A protein that binds a helical surface must repay the cost of stripping water from it, by fitting nonpolar groups together and finding partners for any polar groups it buries. The site considered here, on a type VII secretion target protein from Saccharothrix, posed this problem with a mixture of small, bulky and charged side chains.

The target sequence was: MSINVNPGALRQAADDVDDAVASARENVVNSLEPSSTAASANPGWLSSGALAECRQAWSDHLVGVIERTAEAAEKLRESAKDYEDVERRVAEALDDLHWEAE

The starting design, an 85-residue minibinder, was: SLVARIVEQYKAAGDLKRPEKAEILLALGLTYLLAGNEEAAAEIFHTLMDVIADDPDEEERMIATIESFAEALGVDPSSVLPPES

Backbone model:
């Protein structure tokens, strides 16, 4: 059995990745602002003492991780488009063959 | 679940090379960890280990990266890394 790629499922996955990206960006940005009160809402994760010790270096690293994740959503959408294009070409080729249901 | 669907689509998508799939899964798992969702991050890291199971050098590098992030966030690495057997 092959697990067929469904373009709609790929797009849904890309949308869900974008949601995770947005949440991660918000948490990182809020935790790195010098006087951010929003960081207090998530004190155990992004405002831990471990993060505070190397804020600048970790800020660049975390943003890089988030940006690569956003690129993954784009790659999922590109794959969905490619599969739709293949499906269209197959359907057009079959239409040209003039099937006979006799 | 949503995470399982993402995993299945990455495994099924023939356009993505295996190393690119591994890097994407790593970034995705780390992003969920940064978002505060340890459960989703652990599920994605479990899938990452399955994807790279035949490359011990890559597995070692990915585990080291995950451990570094978890320690920086005050998360026990064993809570987000599968014991994988």
């Amino acid at each position: 059995m092959s697990i067929n790629v469904n373009p709609g499922a790929l797009r849904q996955a890309a949308d869900d990745v974008d949601d995770a990206v947005a949440s991660a960006r918000e948490n990182v940005v809020n935790s790195l602002e010098p006087s951010s009160t929003a960081a207090s809402a998530n004190p155990g994760w992004l405002s831990s003492g471990a993060l505070a010790e190397c804020r600048q270096a970790w800020s660049d690293h975390l943003v890089g991780v988030i940006e690569r994740t956003a690129e993954a959503a784009e790659k999922l959408r590109e794959s969905a488009k490619d599969y739709e294009d293949v499906e269209r070409r197959v359907a057009e080729a079959l239409d040209d063959l003039h099937w006979e249901a006799e | 679940s949503l995470v399982a669907r993402i995993v299945e689509q990455y495994k099924a998508a023939g356009d993505l090379k295996r190393p690119e799939k591994a890097e994407i899964l790593l970034a995705l798992g780390l992003t969920y960890l940064l978002a505060g969702n340890e459960e989703a991050a652990a599920e994605i890291f479990h899938t990452l280990m399955d994807v790279i199971a035949d490359d011990p050098d890559e597995e070692e590098r990915m585990i080291a990266t995950i451990e570094s992030f978890a320690e920086a966030l005050g998360v026990d690495p064993s809570s987000v890394l599968p014991p994988e057997s």

All structures and changes in binding described here were computed, and none was checked by experiment. In the starting model, binder helix 2 lay against target residues including V17, A20, A24, V65 and T69. Helix 1 reached target A13 and L76, and helix 4 met the region around target W58. A script chose the substitutions, and each mutant was compared with the best design so far, called the working design.

The first mutant, L73Q, replaced a helix 4 leucine that only grazed target G44 and W45. The predicted change in binding was negligible, and the substitution was not kept. The glutamine made no lasting contact with the target, which suggested that the leucine had contributed little in this setting.

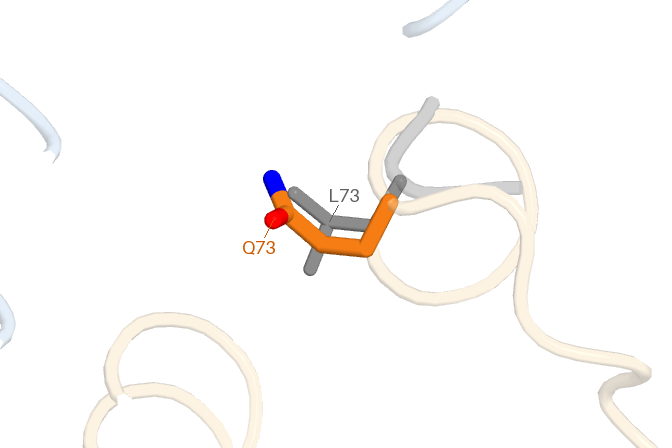
Binder substitution L73Q, with the old binder laid onto the new pose; old side chains are gray, new ones orange and target residues blue, though none is near enough to appear here. Throughout, dashed lines are the polar contacts of just the one model drawn; the description keeps to bonds found in a majority of the models.

Q9V/A27N/A35K/S68F altered three helices. Binder Q9 had lightly touched target V5 and A9, and binder S68 had brushed target W58. In helix 2, A27 lay against target R68 and A35 against target S23 and A24, with backbone hydrogen bonds to target T69 and N27, respectively. On this prediction, the combination would make binding weaker, and it was discarded. No reliable bound arrangement emerged. Larger side chains may have crowded the interface, but no single substitution could be blamed.

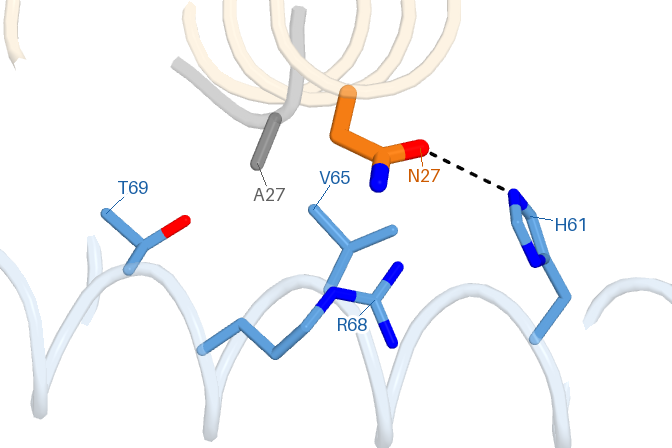
A27N, one of this mutant's substitutions, near target H61, V65, R68 and T69.

E38P changed a helix 3 glutamate that had no persistent contact with the target. The variant was predicted to keep about the same affinity, so the starting design remained in use. The proline likewise stayed out of the interface. Proline often disrupts helices, but it is better tolerated near their beginnings, which may have applied here.

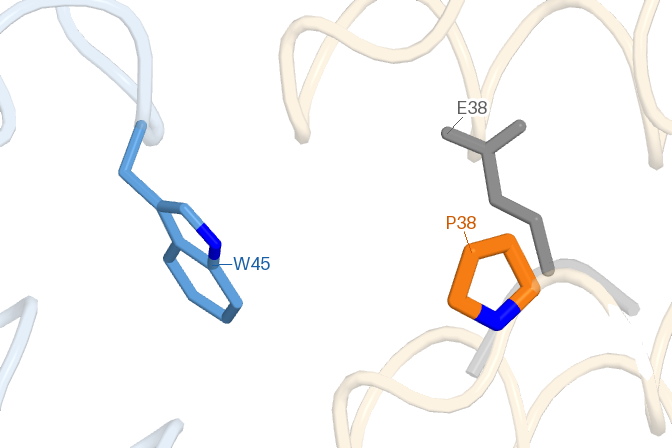
Binder substitution E38P, shown with target W45.

L2K replaced a leucine near the binder's amino terminus that just reached target D16. With this substitution, the binder was expected to bind better, and the mutant became the working design. The lysine rested against target D16, binder I6 gained contact with target D16 and V17, and binder Y10 formed a hydrogen bond to the backbone of target A72. A polar side chain probably suited this acidic edge better than leucine, and may have helped helix 1 settle.

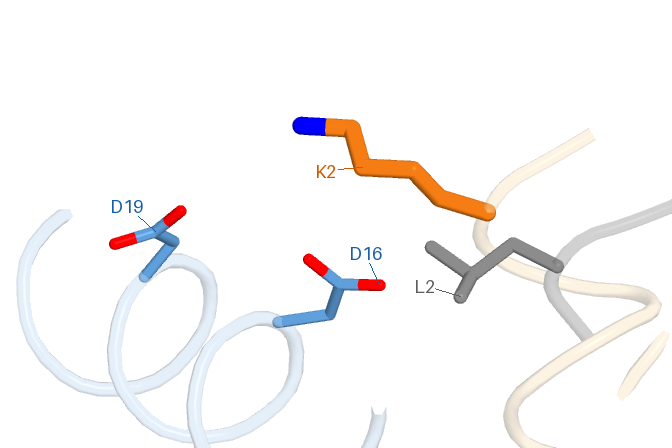
Binder substitution L2K beside target D16 and D19.

Q9R changed a helix 1 glutamine that now lay against target A9, L10 and A13. Judged against the working design, it diminished predicted binding and was rejected. The complex could not be modelled with confidence. One plausible reason was that a long, charged arginine fitted poorly on this nonpolar patch.

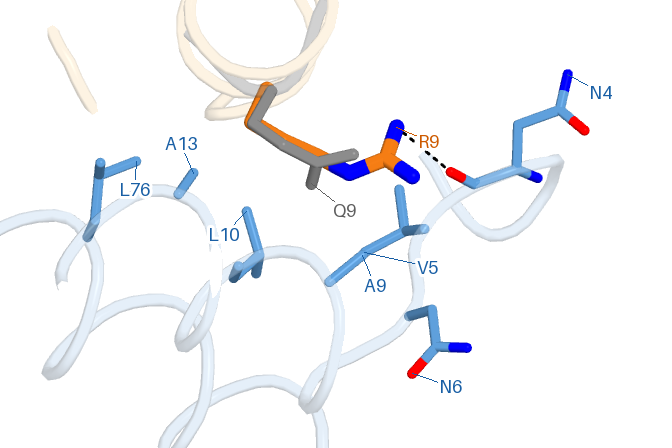
Binder substitution Q9R among target N4, V5, N6, A9, L10, A13 and L76.

A12P replaced the alanine at the end of binder helix 1, which touched target I3. The computed binding showed essentially no change, and the alanine was retained. The proline met target Y83 in a shifted pose, while binder I6 lost its contacts with target A13, D16 and V17. The new arrangement appeared to trade one set of contacts for another without net benefit.

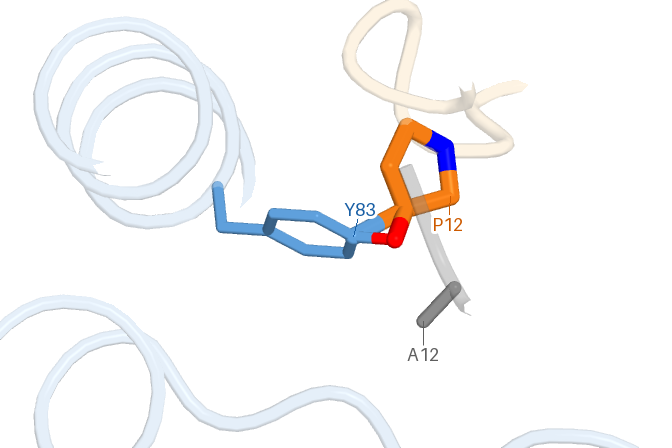
Binder substitution A12P near target Y83, with the old binder laid onto the new pose.

K2Q removed the charge from the binder lysine resting on target D16. By the prediction, this would leave binding about the same, and the lysine stayed. The glutamine held no steady contact with the target. The earlier gain from L2K therefore probably owed more to exchanging leucine for a polar residue than to a specific attraction between charges.

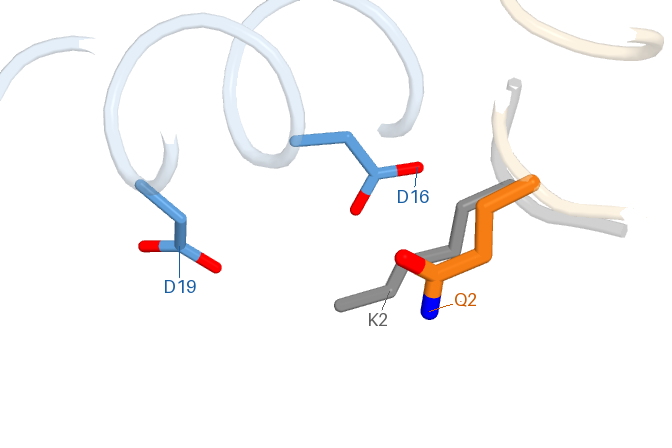
Binder substitution K2Q, shown with target D16 and D19.

L34N changed a helix 2 leucine that sat among target A24, V28, W45, L62 and I66, with a backbone hydrogen bond to target N27. The variant was predicted to suffer a large loss of affinity and was discarded. No dependable pose was found. Asparagine is close to leucine in size, so the likely cause was chemical: its amide would give up water in a hydrophobic pocket that offered little hydrogen bonding in return.

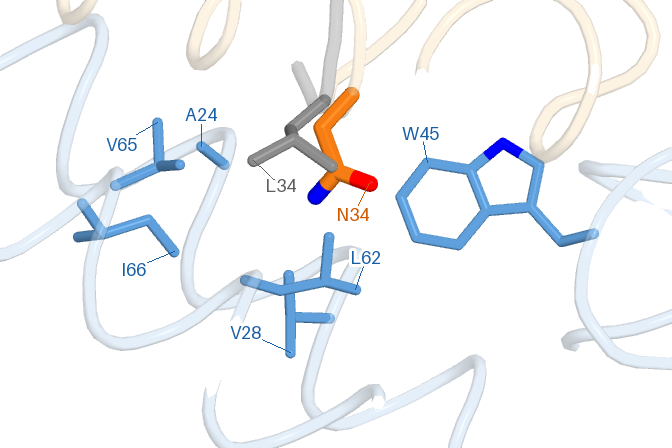
Binder substitution L34N among target A24, V28, W45, L62, V65 and I66, with the variant laid onto the earlier design's pose.

A27N was next made alone, at the binder alanine whose backbone was hydrogen-bonded to target T69. The resulting binder was expected to bind better, and it became the working design. The asparagine kept the backbone bond, and new hydrogen bonds joined binder Q9 and Y10 to the backbones of target N4 and A73, respectively. The local contacts did not explain the gain. The result did show that a favorable substitution could be hidden in an unfavorable group, as A27N had been earlier.

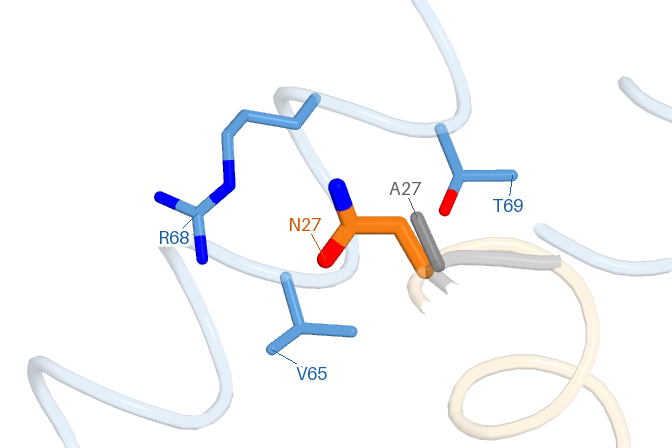
Binder substitution A27N near target V65, R68 and T69.

A13I enlarged a binder loop alanine that had only brushed target S79. Relative to the working design, it conferred no clear change in predicted binding and was not adopted. The isoleucine lay against target K75, L76 and S79, but the salt bridge between binder R5 and target D16 disappeared. The gain and the loss may have offset each other.

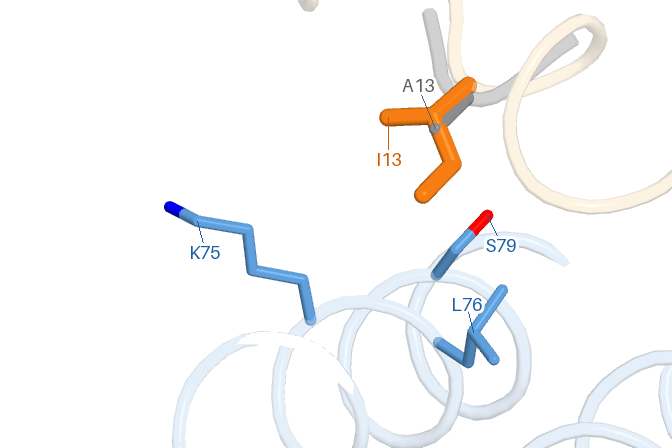
Binder substitution A13I beside target K75, L76 and S79.

A4G/N27D/F69W combined changes at dissimilar sites. Binder A4 had no stable contact, binder N27 made the backbone bond to target T69, and F69 in helix 4 nestled among target W58, H61, L62 and V65. The predicted change in binding was a decrease, and the mutant was set aside. The aspartate formed a salt bridge with target R68, the tryptophan kept the phenylalanine's neighbors, and the glycine stayed clear of the target. However, the bonds from binder Q9 and Y10 to target N4 and A73 were lost. Glycine may have loosened helix 1, although the three effects could not be separated.

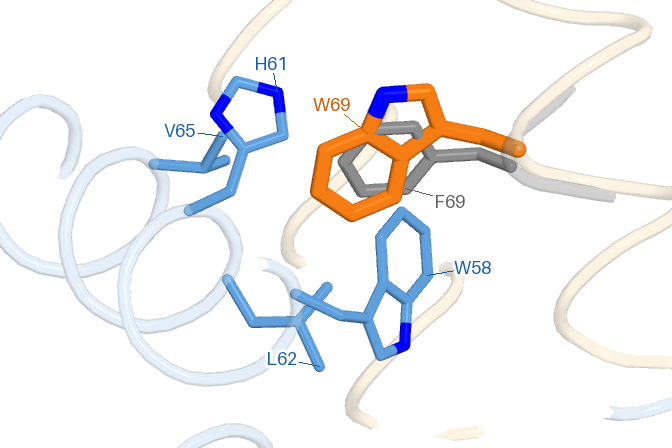
F69W, one of this mutant's substitutions, among target W58, H61, L62 and V65.

A4K/N27S/L28I/L34N again changed the noncontacting binder A4 and the binder N27 bonded to target T69. It also replaced binder L28, which lay on target V17, and binder L34, in the pocket of target A24, V28, L62 and I66. On this prediction, the set would make binding far weaker, and it was rejected. The binder could not be placed reliably. L34N was the likeliest cause, since it had produced a similarly large loss alone.

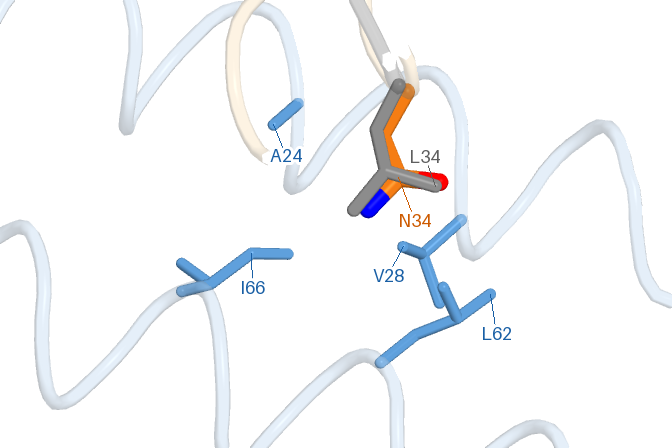
L34N, one of this mutant's substitutions, with target A24, V28, L62 and I66.

T31I replaced a helix 2 threonine that touched target A20, V21 and T69 and was hydrogen-bonded to that same T69. The variant lost predicted affinity, so the threonine was kept. The isoleucine additionally reached target A24, V65 and I66, but the hydrogen bond was gone. Binder L34 also lost contact with target I66, and binder Q9 lost its bond to target N4. Broader nonpolar contact apparently did not repay the loss of the hydroxyl group and the disturbance nearby.

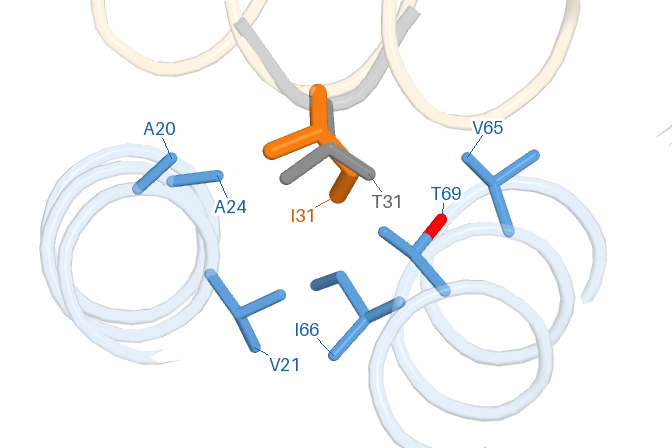
Binder substitution T31I among target A20, V21, A24, V65, I66 and T69.

In R5F/I6G/F69L, the replaced binder residues were R5, which formed a salt bridge with target D16; I6, which covered target A13, D16 and V17; and F69, which met target W58, H61, L62 and V65. With these substitutions, the binder was expected to bind worse, and none was kept. The new phenylalanine lay on target A9, the glycine scarcely reached target A13, and the leucine retained only target W58 and L62. Binder K2 and Q9 lost contacts as well. Thinner packing by helices 1 and 4 was a reasonable explanation, with each substitution's share unknown.

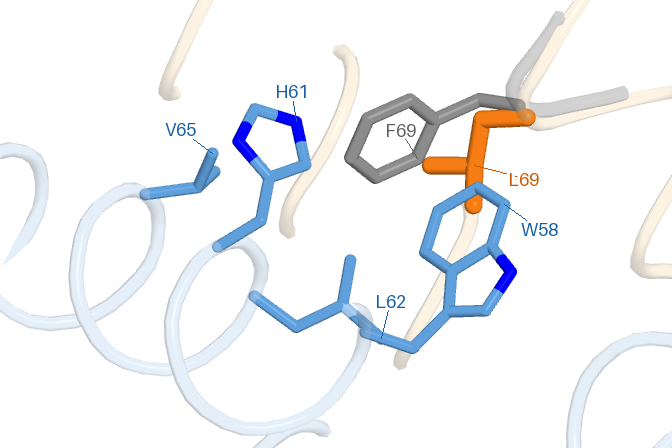
F69L, one of this mutant's substitutions, near target W58, H61, L62 and V65.

R5W/Y10V/I24L changed the binder arginine paired with target D16, along with binder Y10 and I24, both of which touched target A72. The tyrosine also lay on target L76 and was hydrogen-bonded to the backbones of target A72 and A73. Judged against the working design, the mutant showed diminished binding in the calculation and was dropped. The tryptophan spread over target A9, Q12 and A13, and the leucine stayed on target A72, but the valine found no steady partner. Binder Q9 also lost its hold on target N4 and A9. Removing several polar anchors from helix 1 together may have been responsible.

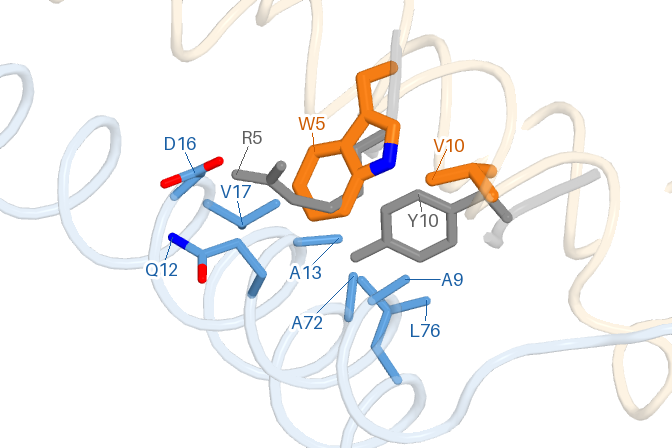
Binder substitutions R5W and Y10V with target A9, Q12, A13, D16, V17, A72 and L76.

Y10V/A13L/G36H replaced the same tyrosine together with binder loop residues A13 and G36, which made glancing contact with target S79 and N27, respectively. The predicted change in binding was an increase, and all three substitutions entered the working design. The valine only grazed target L76, but the leucine lay against target K75 and L76, and the histidine touched and hydrogen-bonded to target N27. Binder N27 gained a hydrogen bond to target R68, while the binder's R5 salt bridge and A35 backbone bond were lost. The new loop contacts probably outweighed the losses, though no substitution was isolated. Evidently the tyrosine was dispensable in this company.

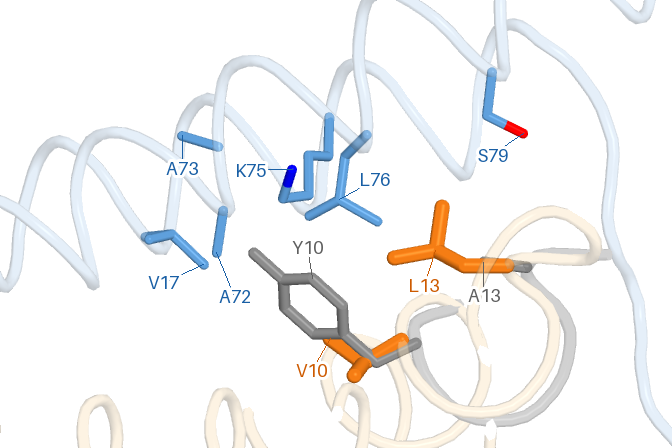
Binder substitutions Y10V and A13L with target V17, A72, A73, K75, L76 and S79.

L13I/L16M/L28I/A72G altered four nonpolar binder residues. In the loop, L13 touched target K75 and L76, and L16 touched target K75. Binder L28 rested on target V17, and binder A72 on target W58. On this prediction, the combination would make binding stronger, and it was adopted. Binder I13 now met target L10 and S79, and binder I28 stayed on target V17, whereas the methionine had no lasting contact and the glycine only skimmed target W58. Binder R5 regained its salt bridge with target D16 and lay along target Q12 and A13, although binder A12 and A35 lost contact with target V5 and A24, respectively. Better seating of helix 1 was a possible cause, but the credit belonged to the group.

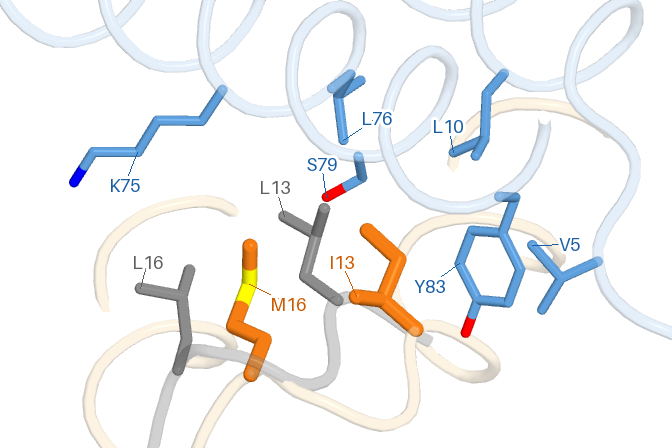
Binder substitutions L13I and L16M with target V5, L10, K75, L76, S79 and Y83.

This mutant was the best design overall. It differed from the start by L2K/Y10V/A13I/L16M/A27N/L28I/G36H/A72G, had a confidently modelled interface, and was predicted to bind far better than the starting design.

Its sequence was: SKVARIVEQVKAIGDMKRPEKAEILLNIGLTYLLAHNEEAAAEIFHTLMDVIADDPDEEERMIATIESFAEGLGVDPSSVLPPES

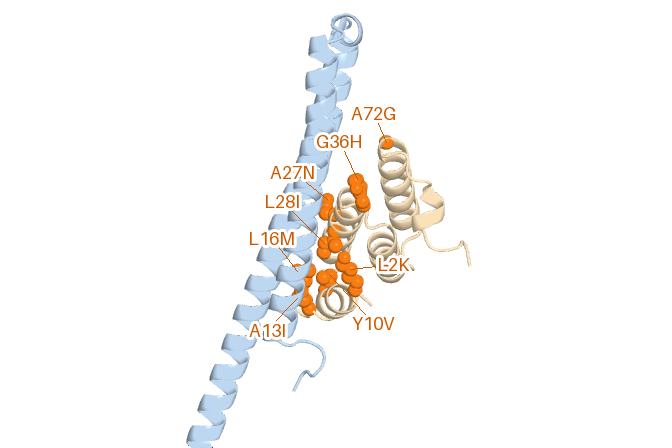
The final complex, with the target pale blue, the binder pale orange and the side chains that differ from the start as orange spheres.

The predictions favored an interface built around binder helix 2. The clearest preferences were a hydrophobic leucine at position 34, in the pocket of target A24, V28, L62 and I66, and a small hydrogen-bonding threonine at 31, facing target T69. Binder I24, I28, L30 and Y32 extended the packing. Nonpolar binder residues also flanked this core, with I6 on target A13 and V17, I13 on target L10, and the aromatic F69 beside target W58 and H61, although their individual benefits were not established.

Around the edges, the predictions favored polar binder residues: lysine or glutamine at 2, glutamine over arginine at 9, and asparagine at 27 near target R68. The best model also paired binder R5, E20 and H36 with target D16, K75 and N27, respectively. The changes to avoid, on these predictions, were an amide at binder position 34, isoleucine at 31 and arginine at 9. Less certainly, because they appeared only in combinations, glycine at binder position 4 or 6 and an aromatic residue in place of binder R5 were also disfavored.